The binder, a nanobody, covered a mostly helical face of a DUF982 domain-containing protein from an unclassified Mesorhizobium, along with the target's N-terminal loop. This surface mixed nonpolar side chains with charged ones.

Target sequence: MSGIAYPGDLALLKQVFDRVCAEAGISVSSEQAERLSMTAMALFSDGEFDEAVLYERLRLVARSLPRKDRA

Starting binder: QVQLQESGGGLVQPGGSLRLSCSASGSTSGIYSMGWYRQALGKQRELVANIRSSGNAVYIDSVKGRFTISRDNAKNMVYLQMNSLKPEDTAVYFCNAGPPGLRSLAGEGGYWGQGTQVTVSS

Predicted starting complex, target first:
């Protein structure tokens, strides 16, 4: 029993999401990743499937997320 | 551990409706996403809908406008209202509860129920 199928548009969204997280230093299982994921899902629901647009939008949101000042 | 229990499956005629429910119990503090996935005979398990604790949801195109996912965070329940059912919707429907981020859309790092059969047949 392998893998879960999902639409190609969602696969693209996940690929872009993972790239933005890696570039921004956001752990994919973190609260920051969850906050970013809500933006990603909203863009997808609005019908945005252009990779460059998704990347730019998510990158800007990732940069605006609060960083922890203390551990 | 998290235990998931689905209910609400059954046999319906095309055009009919069903409401699936899934309850999560156990150590539920790490659950950020809940979702419904389905597996038709001879096919791979596929995403149907996923909802975040915020209420933010996605659906695959084939169910948009017909299915609605909803969530009661206080009760750790997720629901799938399935309207205008078609023979193509026939499958075992599985509940999944998973971590933050988007990996839960792929069913990664989470918990699965045993599944409930939905059969749409005249």
């Amino acid at each position: 029993m392998s893998g879960i199928a999902y639409p190609g548009d969602l696969a693209l969204l996940k690929q872009v999401f993972d790239r933005v997280c890696a570039e921004a230093g956001i752990s994919v299982s973190s609260e920051q990743a969850e906050r970013l994921s809500m933006t990603a899902m909203a863009l997808f629901s609005d019908g945005e499937f252009d990779e460059a647009v998704l990347y730019e939008r998510l990158r800007l949101v990732a940069r605006s997320l609060p960083r922890k000042d203390r551990a | 551990q998290v235990q998931l229990q689905e209910s609400g499956g059954g046999l319906v005629q095309p055009g009919g409706s069903l409401r699936l429910s899934c309850s999560a119990s156990g150590s539920t503090s790490g659950i950020y996403s809940m979702g419904w996935y389905r597996q038709a005979l001879g096919k791979q398990r596929e995403l149907v809908a996923n909802i975040r604790s915020s209420g933010n949801a996605v659906y695959i195109d084939s169910v948009k406008g017909r299915f609605t996912i909803s969530r009661d965070n206080a009760k750790n329940m997720v629901y799938l209202q399935m309207n205008s059912l078609k023979p193509e919707d026939t499958a075992v429907y599985f509940c999944n509860a998973g971590p933050p981020g988007l990996r839960s859309l792929a069913g990664e790092g989470g918990y699965w129920g045993q599944g409930t059969q939905v059969t749409v047949s005249s």

All structures were computed, and every binding outcome is a model's assessment of the interface, not a measurement. Numbering runs sequentially along each chain and follows no antibody scheme. All changes were made in the binder.

## Step 1

With valine 58 to isoleucine in CDR2 and alanine 106 to tyrosine in CDR3, predicted binding rose. Ile58 kept valine's contacts with target Met41 and Phe44. Alanine had reached only target Tyr6, whereas tyrosine also lay against Leu10 and Lys14 and hydrogen-bonded to their backbones. That reach plausibly helped, though neither change was isolated. Both entered the running best.

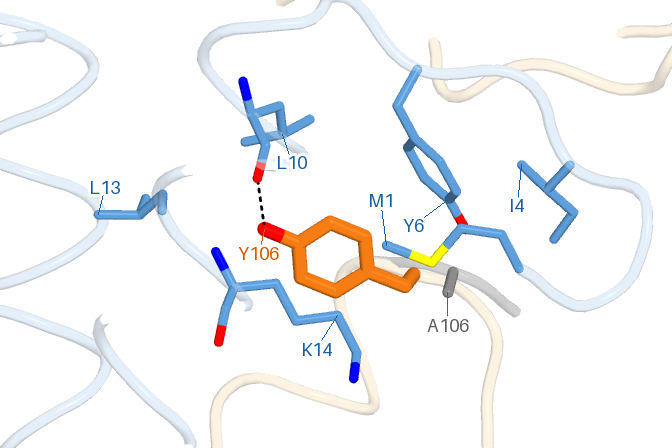
Alanine 106 to tyrosine near target Tyr6, Leu10 and Lys14, with the old side chain gray, the new one orange and target residues blue. Each close-up shows one of several predicted models, with close polar atoms joined by dashes; the text goes by what most predictions agree on, which may be fewer bonds.

## Step 2

With tyrosine 32 to leucine in CDR1 and serine 54 to valine in CDR2, the binder was predicted to bind far less tightly and could not be placed reliably. Tyr32 had rested against target Glu31 and Glu34, hydrogen-bonding to Glu31, which leucine's side chain cannot do. Ser54 had only grazed target Met38. Neither change was kept.

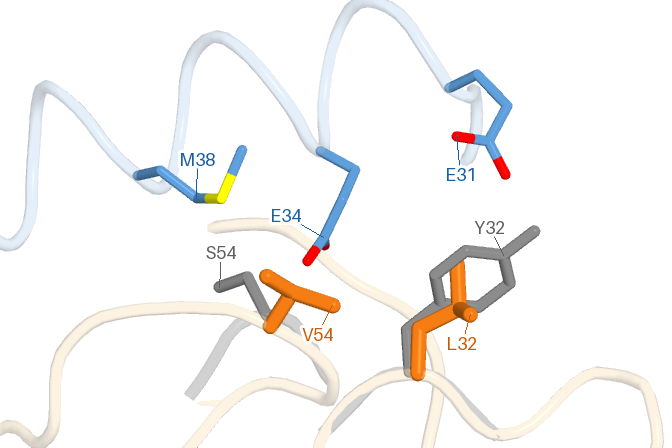
Tyrosine 32 to leucine and serine 54 to valine, overlaid on the earlier pose beside target Glu31, Glu34 and Met38.

## Step 3

Alanine 57 to threonine in CDR2 and tyrosine 106 to phenylalanine were expected to weaken binding, and the binder's position became uncertain. Ala57 had only brushed target Met41 and Ser45. Phenylalanine lacks the hydroxyl that suited Tyr106 to bonding with the target backbone, a possible cause. The running best stood.

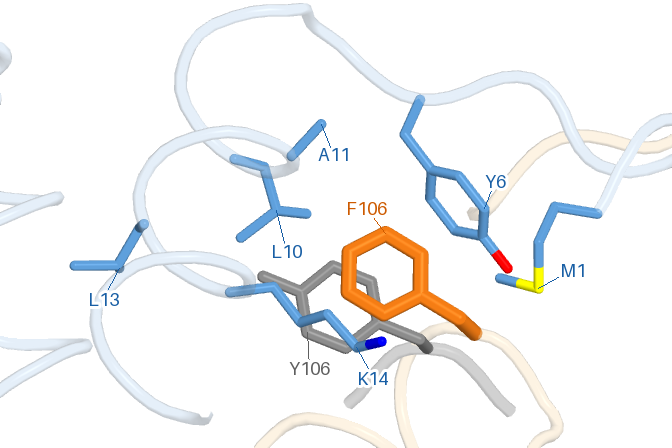
Tyrosine 106 to phenylalanine near target Tyr6, Leu10 and Lys14.

## Step 4

Given tyrosine 32 to arginine and, in CDR3, glycine 107 to methionine, predicted binding dropped sharply, with no dependable pose. Arginine might have complemented target Glu31 and Glu34, but it removed the ring lying against them. Gly107 had skimmed target Ile4, and methionine may have strained the loop. Both were discarded.

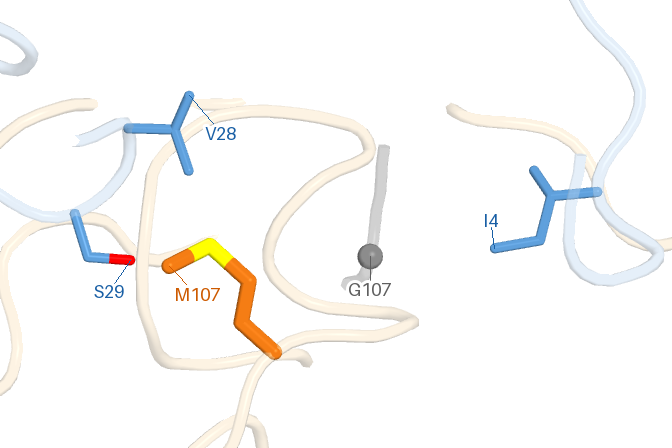
Glycine 107 to methionine, overlaid on the earlier pose near target Ile4, Val28 and Ser29.

## Step 5

With alanine 57 to proline and, in CDR3, arginine 103 to phenylalanine, the modelled binder bound less tightly. Pro57 gained a backbone hydrogen bond to target Ser45, and Phe103 met target Lys14 where arginine had grazed Val28. However, binder Asn56 lost target Met38 and binder Leu102 lost Ala40, perhaps outweighing the gains. Neither change advanced.

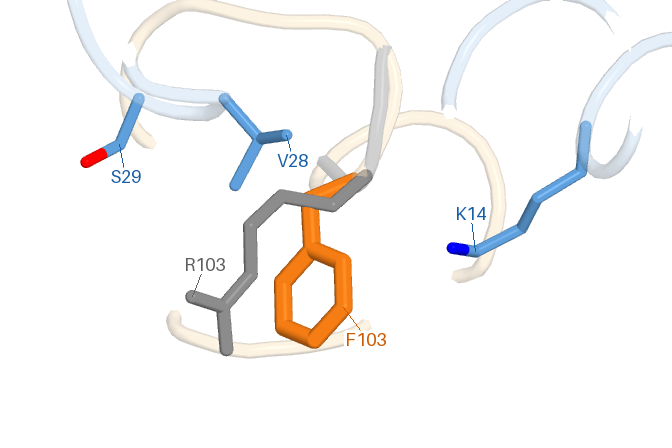
Arginine 103 to phenylalanine near target Lys14, Val28 and Ser29.

## Step 6

Tyrosine 32 to lysine and, in CDR3, leucine 102 to valine were predicted to weaken binding greatly, leaving the complex poorly defined. Leu102 had nestled among target Leu13, Phe17, Ser37 and Ala40, a largely nonpolar patch that the shorter valine might underfill. The Tyr32 ring beside target Glu31 was also gone. Both were dropped.

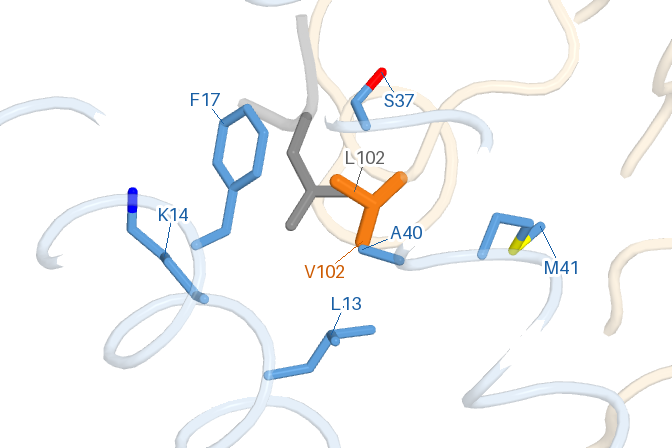
Leucine 102 to valine among target Leu13, Phe17, Ser37 and Ala40.

## Step 7

Given asparagine 56 to glutamine and alanine 57 to valine, both in CDR2, predicted binding rose sharply. Asparagine had contacted only target Met38. Glutamine, one carbon longer, added Met41 and a hydrogen bond to the Met38 backbone. Val57, like alanine, hardly met the target, so the contacts pointed to glutamine without proving it responsible. Both joined the running best.

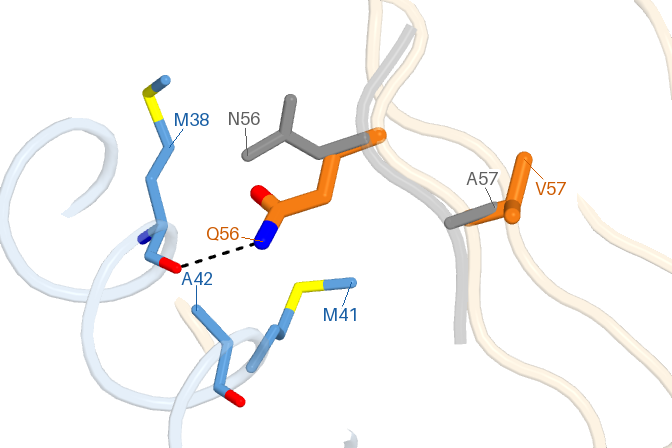
Asparagine 56 to glutamine and alanine 57 to valine beside target Met38, Met41 and Ala42.

## Step 8

With serine 54 to leucine and arginine 103 to histidine, the binder was predicted to bind more tightly. Leu54 turned a glancing contact with target Met38 into nonpolar packing. In the running best, Arg103 had touched target Val28 and formed a salt bridge with Asp18, but sat near the like-charged Lys14. His103 lay against all three and Phe17, hydrogen-bonding to Asp18 and probably easing the repulsion. Binder Gln56 lost its hydrogen bond but reached target Ala42. Both changes were carried forward.

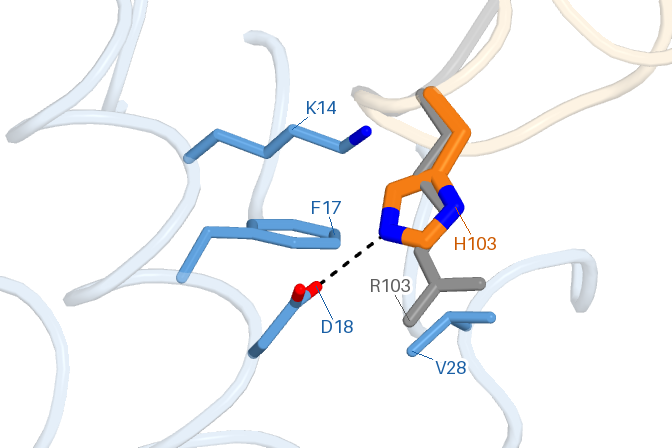
Arginine 103 to histidine among target Lys14, Phe17, Asp18 and Val28.

## Step 9

Glycine 101 to serine and leucine 105 to phenylalanine, both in CDR3, were expected to weaken binding greatly, and no trustworthy pose emerged. The Gly101 backbone had hydrogen-bonded to target Glu34, while Leu105 had lightly brushed target Tyr6, Leu10 and Met41. Added bulk at either position may have distorted the loop. The running best stood.

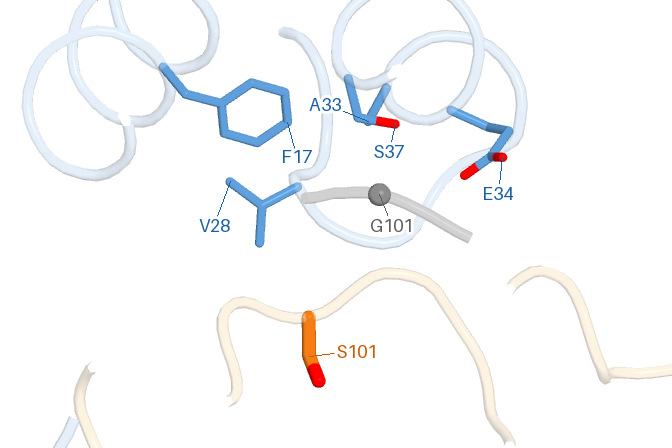
Glycine 101 to serine, overlaid on the earlier pose near target Ala33, Glu34 and Ser37.

## Step 10

Given leucine 105 to phenylalanine and tyrosine 106 to histidine, predicted binding fell steeply and placement was unreliable. Histidine may have been too short for tyrosine's bonds to the backbone of target Leu10 and Lys14. Phe105, shared with the previous step, was also suspect. Neither was retained.

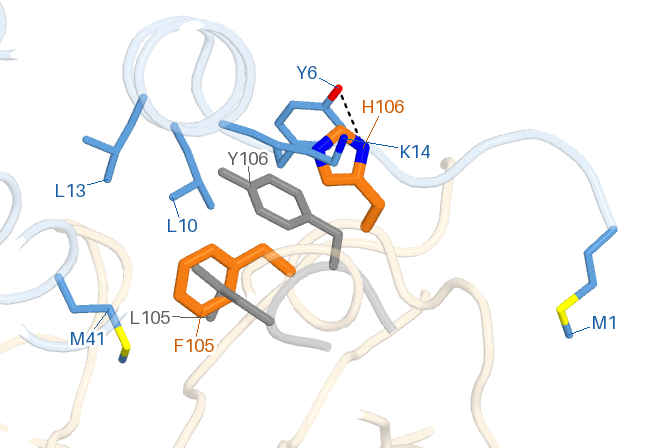
Leucine 105 to phenylalanine and tyrosine 106 to histidine near target Tyr6, Leu10, Lys14 and Met41.

## Step 11

With histidine 103 to arginine and tyrosine 106 to phenylalanine, the modelled binder bound far less tightly. Arg103 lost target Phe17 and Asp18 and made only faint contacts. Phe106 still lay against target Tyr6, Leu10 and Lys14, but without tyrosine's hydrogen bonds, suggesting that the ring alone was insufficient. Binder Glu108 also lost its salt bridge to Lys14. Both changes were discarded.

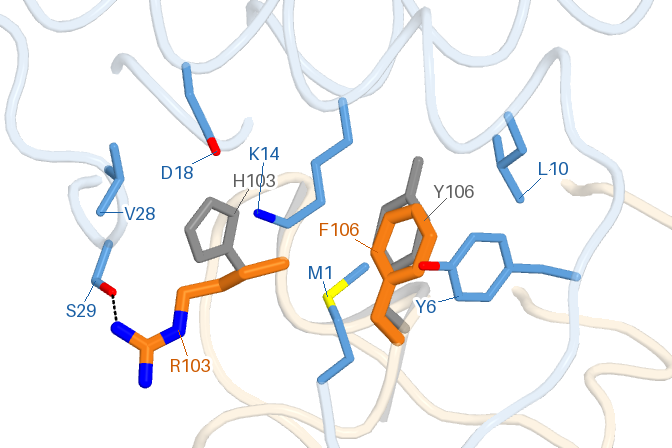
Histidine 103 to arginine and tyrosine 106 to phenylalanine near target Tyr6, Leu10, Lys14 and Asp18.

## Step 12

Proline 100 to phenylalanine in CDR3 and histidine 103 to glycine were predicted to weaken binding greatly. Phe100 kept proline's contacts with target Ser29, Ser30 and Glu34 and added Glu31, but binder Tyr32 lost both glutamates, possibly displaced. Gly103 gave up histidine's packing and its bond to target Asp18. Neither change advanced.

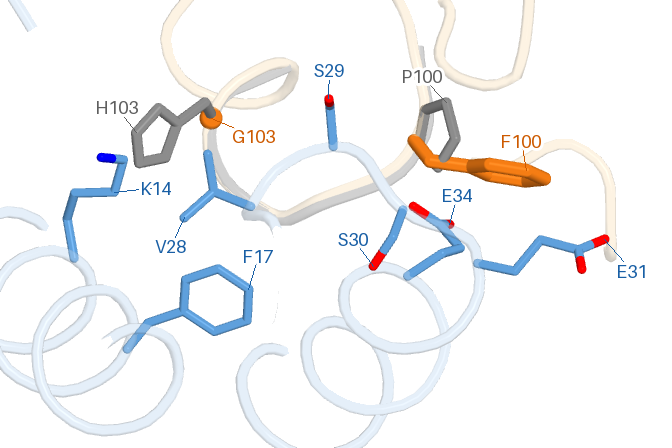
Proline 100 to phenylalanine and histidine 103 to glycine near target Lys14, Phe17, Ser30, Glu31 and Glu34.

## Step 13

Given isoleucine 58 to tyrosine and tyrosine 106 to leucine, predicted binding dropped. Tyr58 kept target Phe44 but lost Met41, as though the ring fitted less well. Leu106 preserved contact with target Tyr6, Leu10 and Lys14 but lost Met1 and the hydrogen bonds. The running best was unchanged.

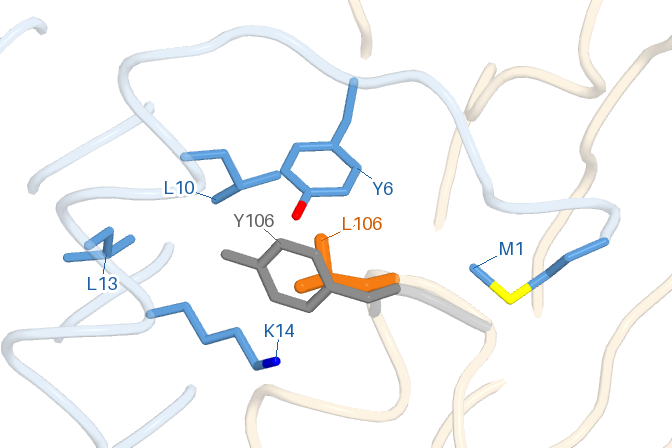
Tyrosine 106 to leucine near target Met1, Tyr6, Leu10 and Lys14.

## Step 14

With leucine 102 to isoleucine and histidine 103 to serine, the binder was predicted to bind far less tightly. Ile102 held target Leu13 and Phe17 but lost Ser37, Ala40 and Met41, perhaps because it branches nearer the backbone. Ser103 merely grazed target Lys14 and made no bond to Asp18. Both were dropped.

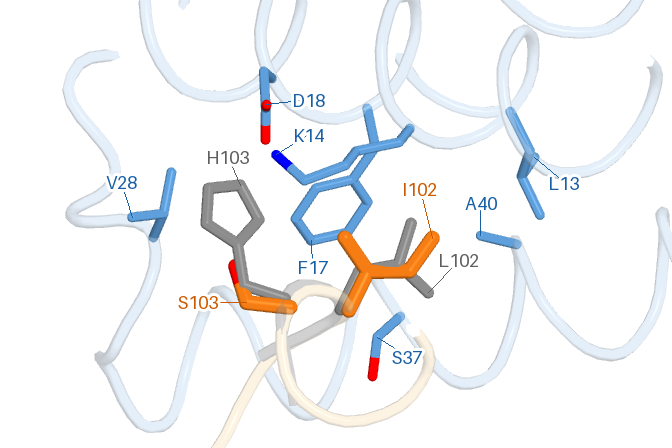
Leucine 102 to isoleucine and histidine 103 to serine near target Leu13, Phe17, Asp18, Ser37 and Ala40.

## Step 15

Isoleucine 58 to valine and leucine 102 to isoleucine were expected to weaken binding. Val58 still met target Met41 and Phe44. Ile102 retained only target Phe17 and Ser37, and binder His103 lost Phe17, making leucine's shape the likelier loss. Neither change was kept.

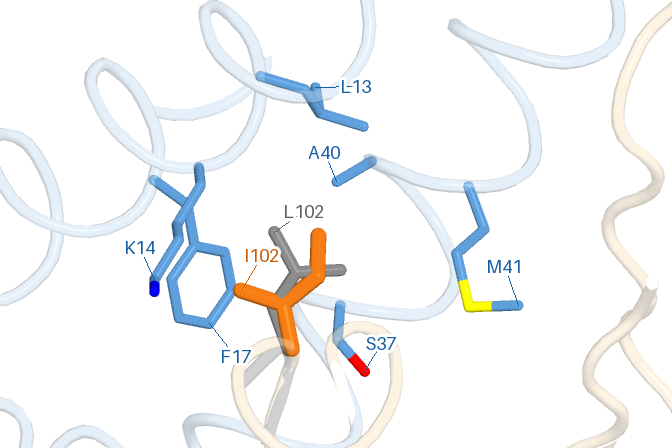
Leucine 102 to isoleucine among target Leu13, Phe17, Ser37, Ala40 and Met41.

## Step 16

Given leucine 105 to arginine and tyrosine 106 to glutamate, predicted binding fell steeply, with no reliable pose. The pair introduced charges beside target Tyr6 and Leu10, where burying them would probably be costly, and removed tyrosine's ring and hydroxyl. Both were discarded.

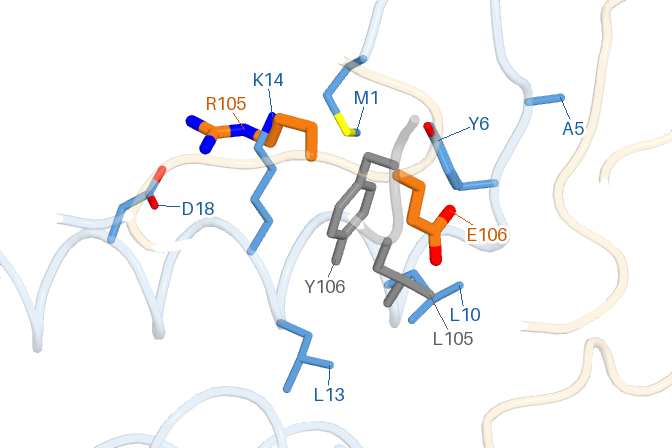
Leucine 105 to arginine and tyrosine 106 to glutamate, overlaid on the earlier pose near target Tyr6, Leu10 and Lys14.

## Final design and target preferences

The best design was that of step 8, carrying Leu54, Gln56, Val57, Ile58, His103 and Tyr106. Its interface was modelled with confidence, and its predicted binding far exceeded that of the starting binder.

Final binder: QVQLQESGGGLVQPGGSLRLSCSASGSTSGIYSMGWYRQALGKQRELVANIRSLGQVIYIDSVKGRFTISRDNAKNMVYLQMNSLKPEDTAVYFCNAGPPGLHSLYGEGGYWGQGTQVTVSS

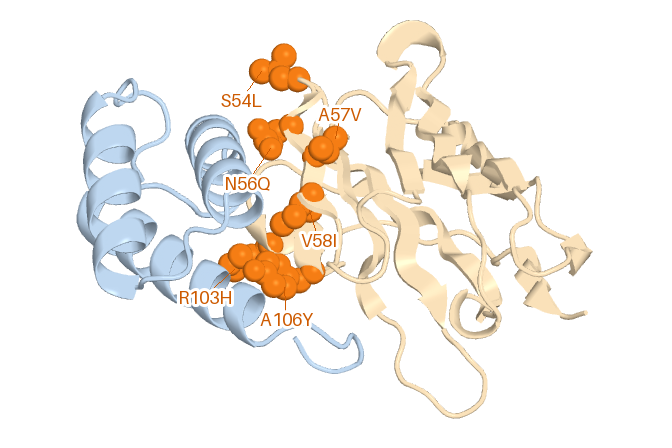
The final complex, with the target pale blue, the binder pale orange and side chains differing from the start as orange spheres.

Because changes came in pairs, individual preferences remained inferences. In CDR3, the predictions favored leucine at 102 for the patch around target Leu13 and Phe17, a compact polar ring at 103 between target Lys14 and Asp18, and tyrosine at 106 to combine packing with bonds to the target backbone. In CDR2, they favored aliphatic side chains at 54, 57 and 58 and glutamine at 56, along the target's Met38 to Ser45 stretch.

Around target Glu31 and Glu34, the favored design retained binder Tyr32, Pro100, Gly101 and the Arg52 salt bridge, while framework residues, never varied, held target Ile4 to Tyr6. The predictions argued against replacing Tyr32 or Tyr106, branching near the backbone at 102, arginine or very small residues at 103, and added bulk at 100, 101, 105 or 107.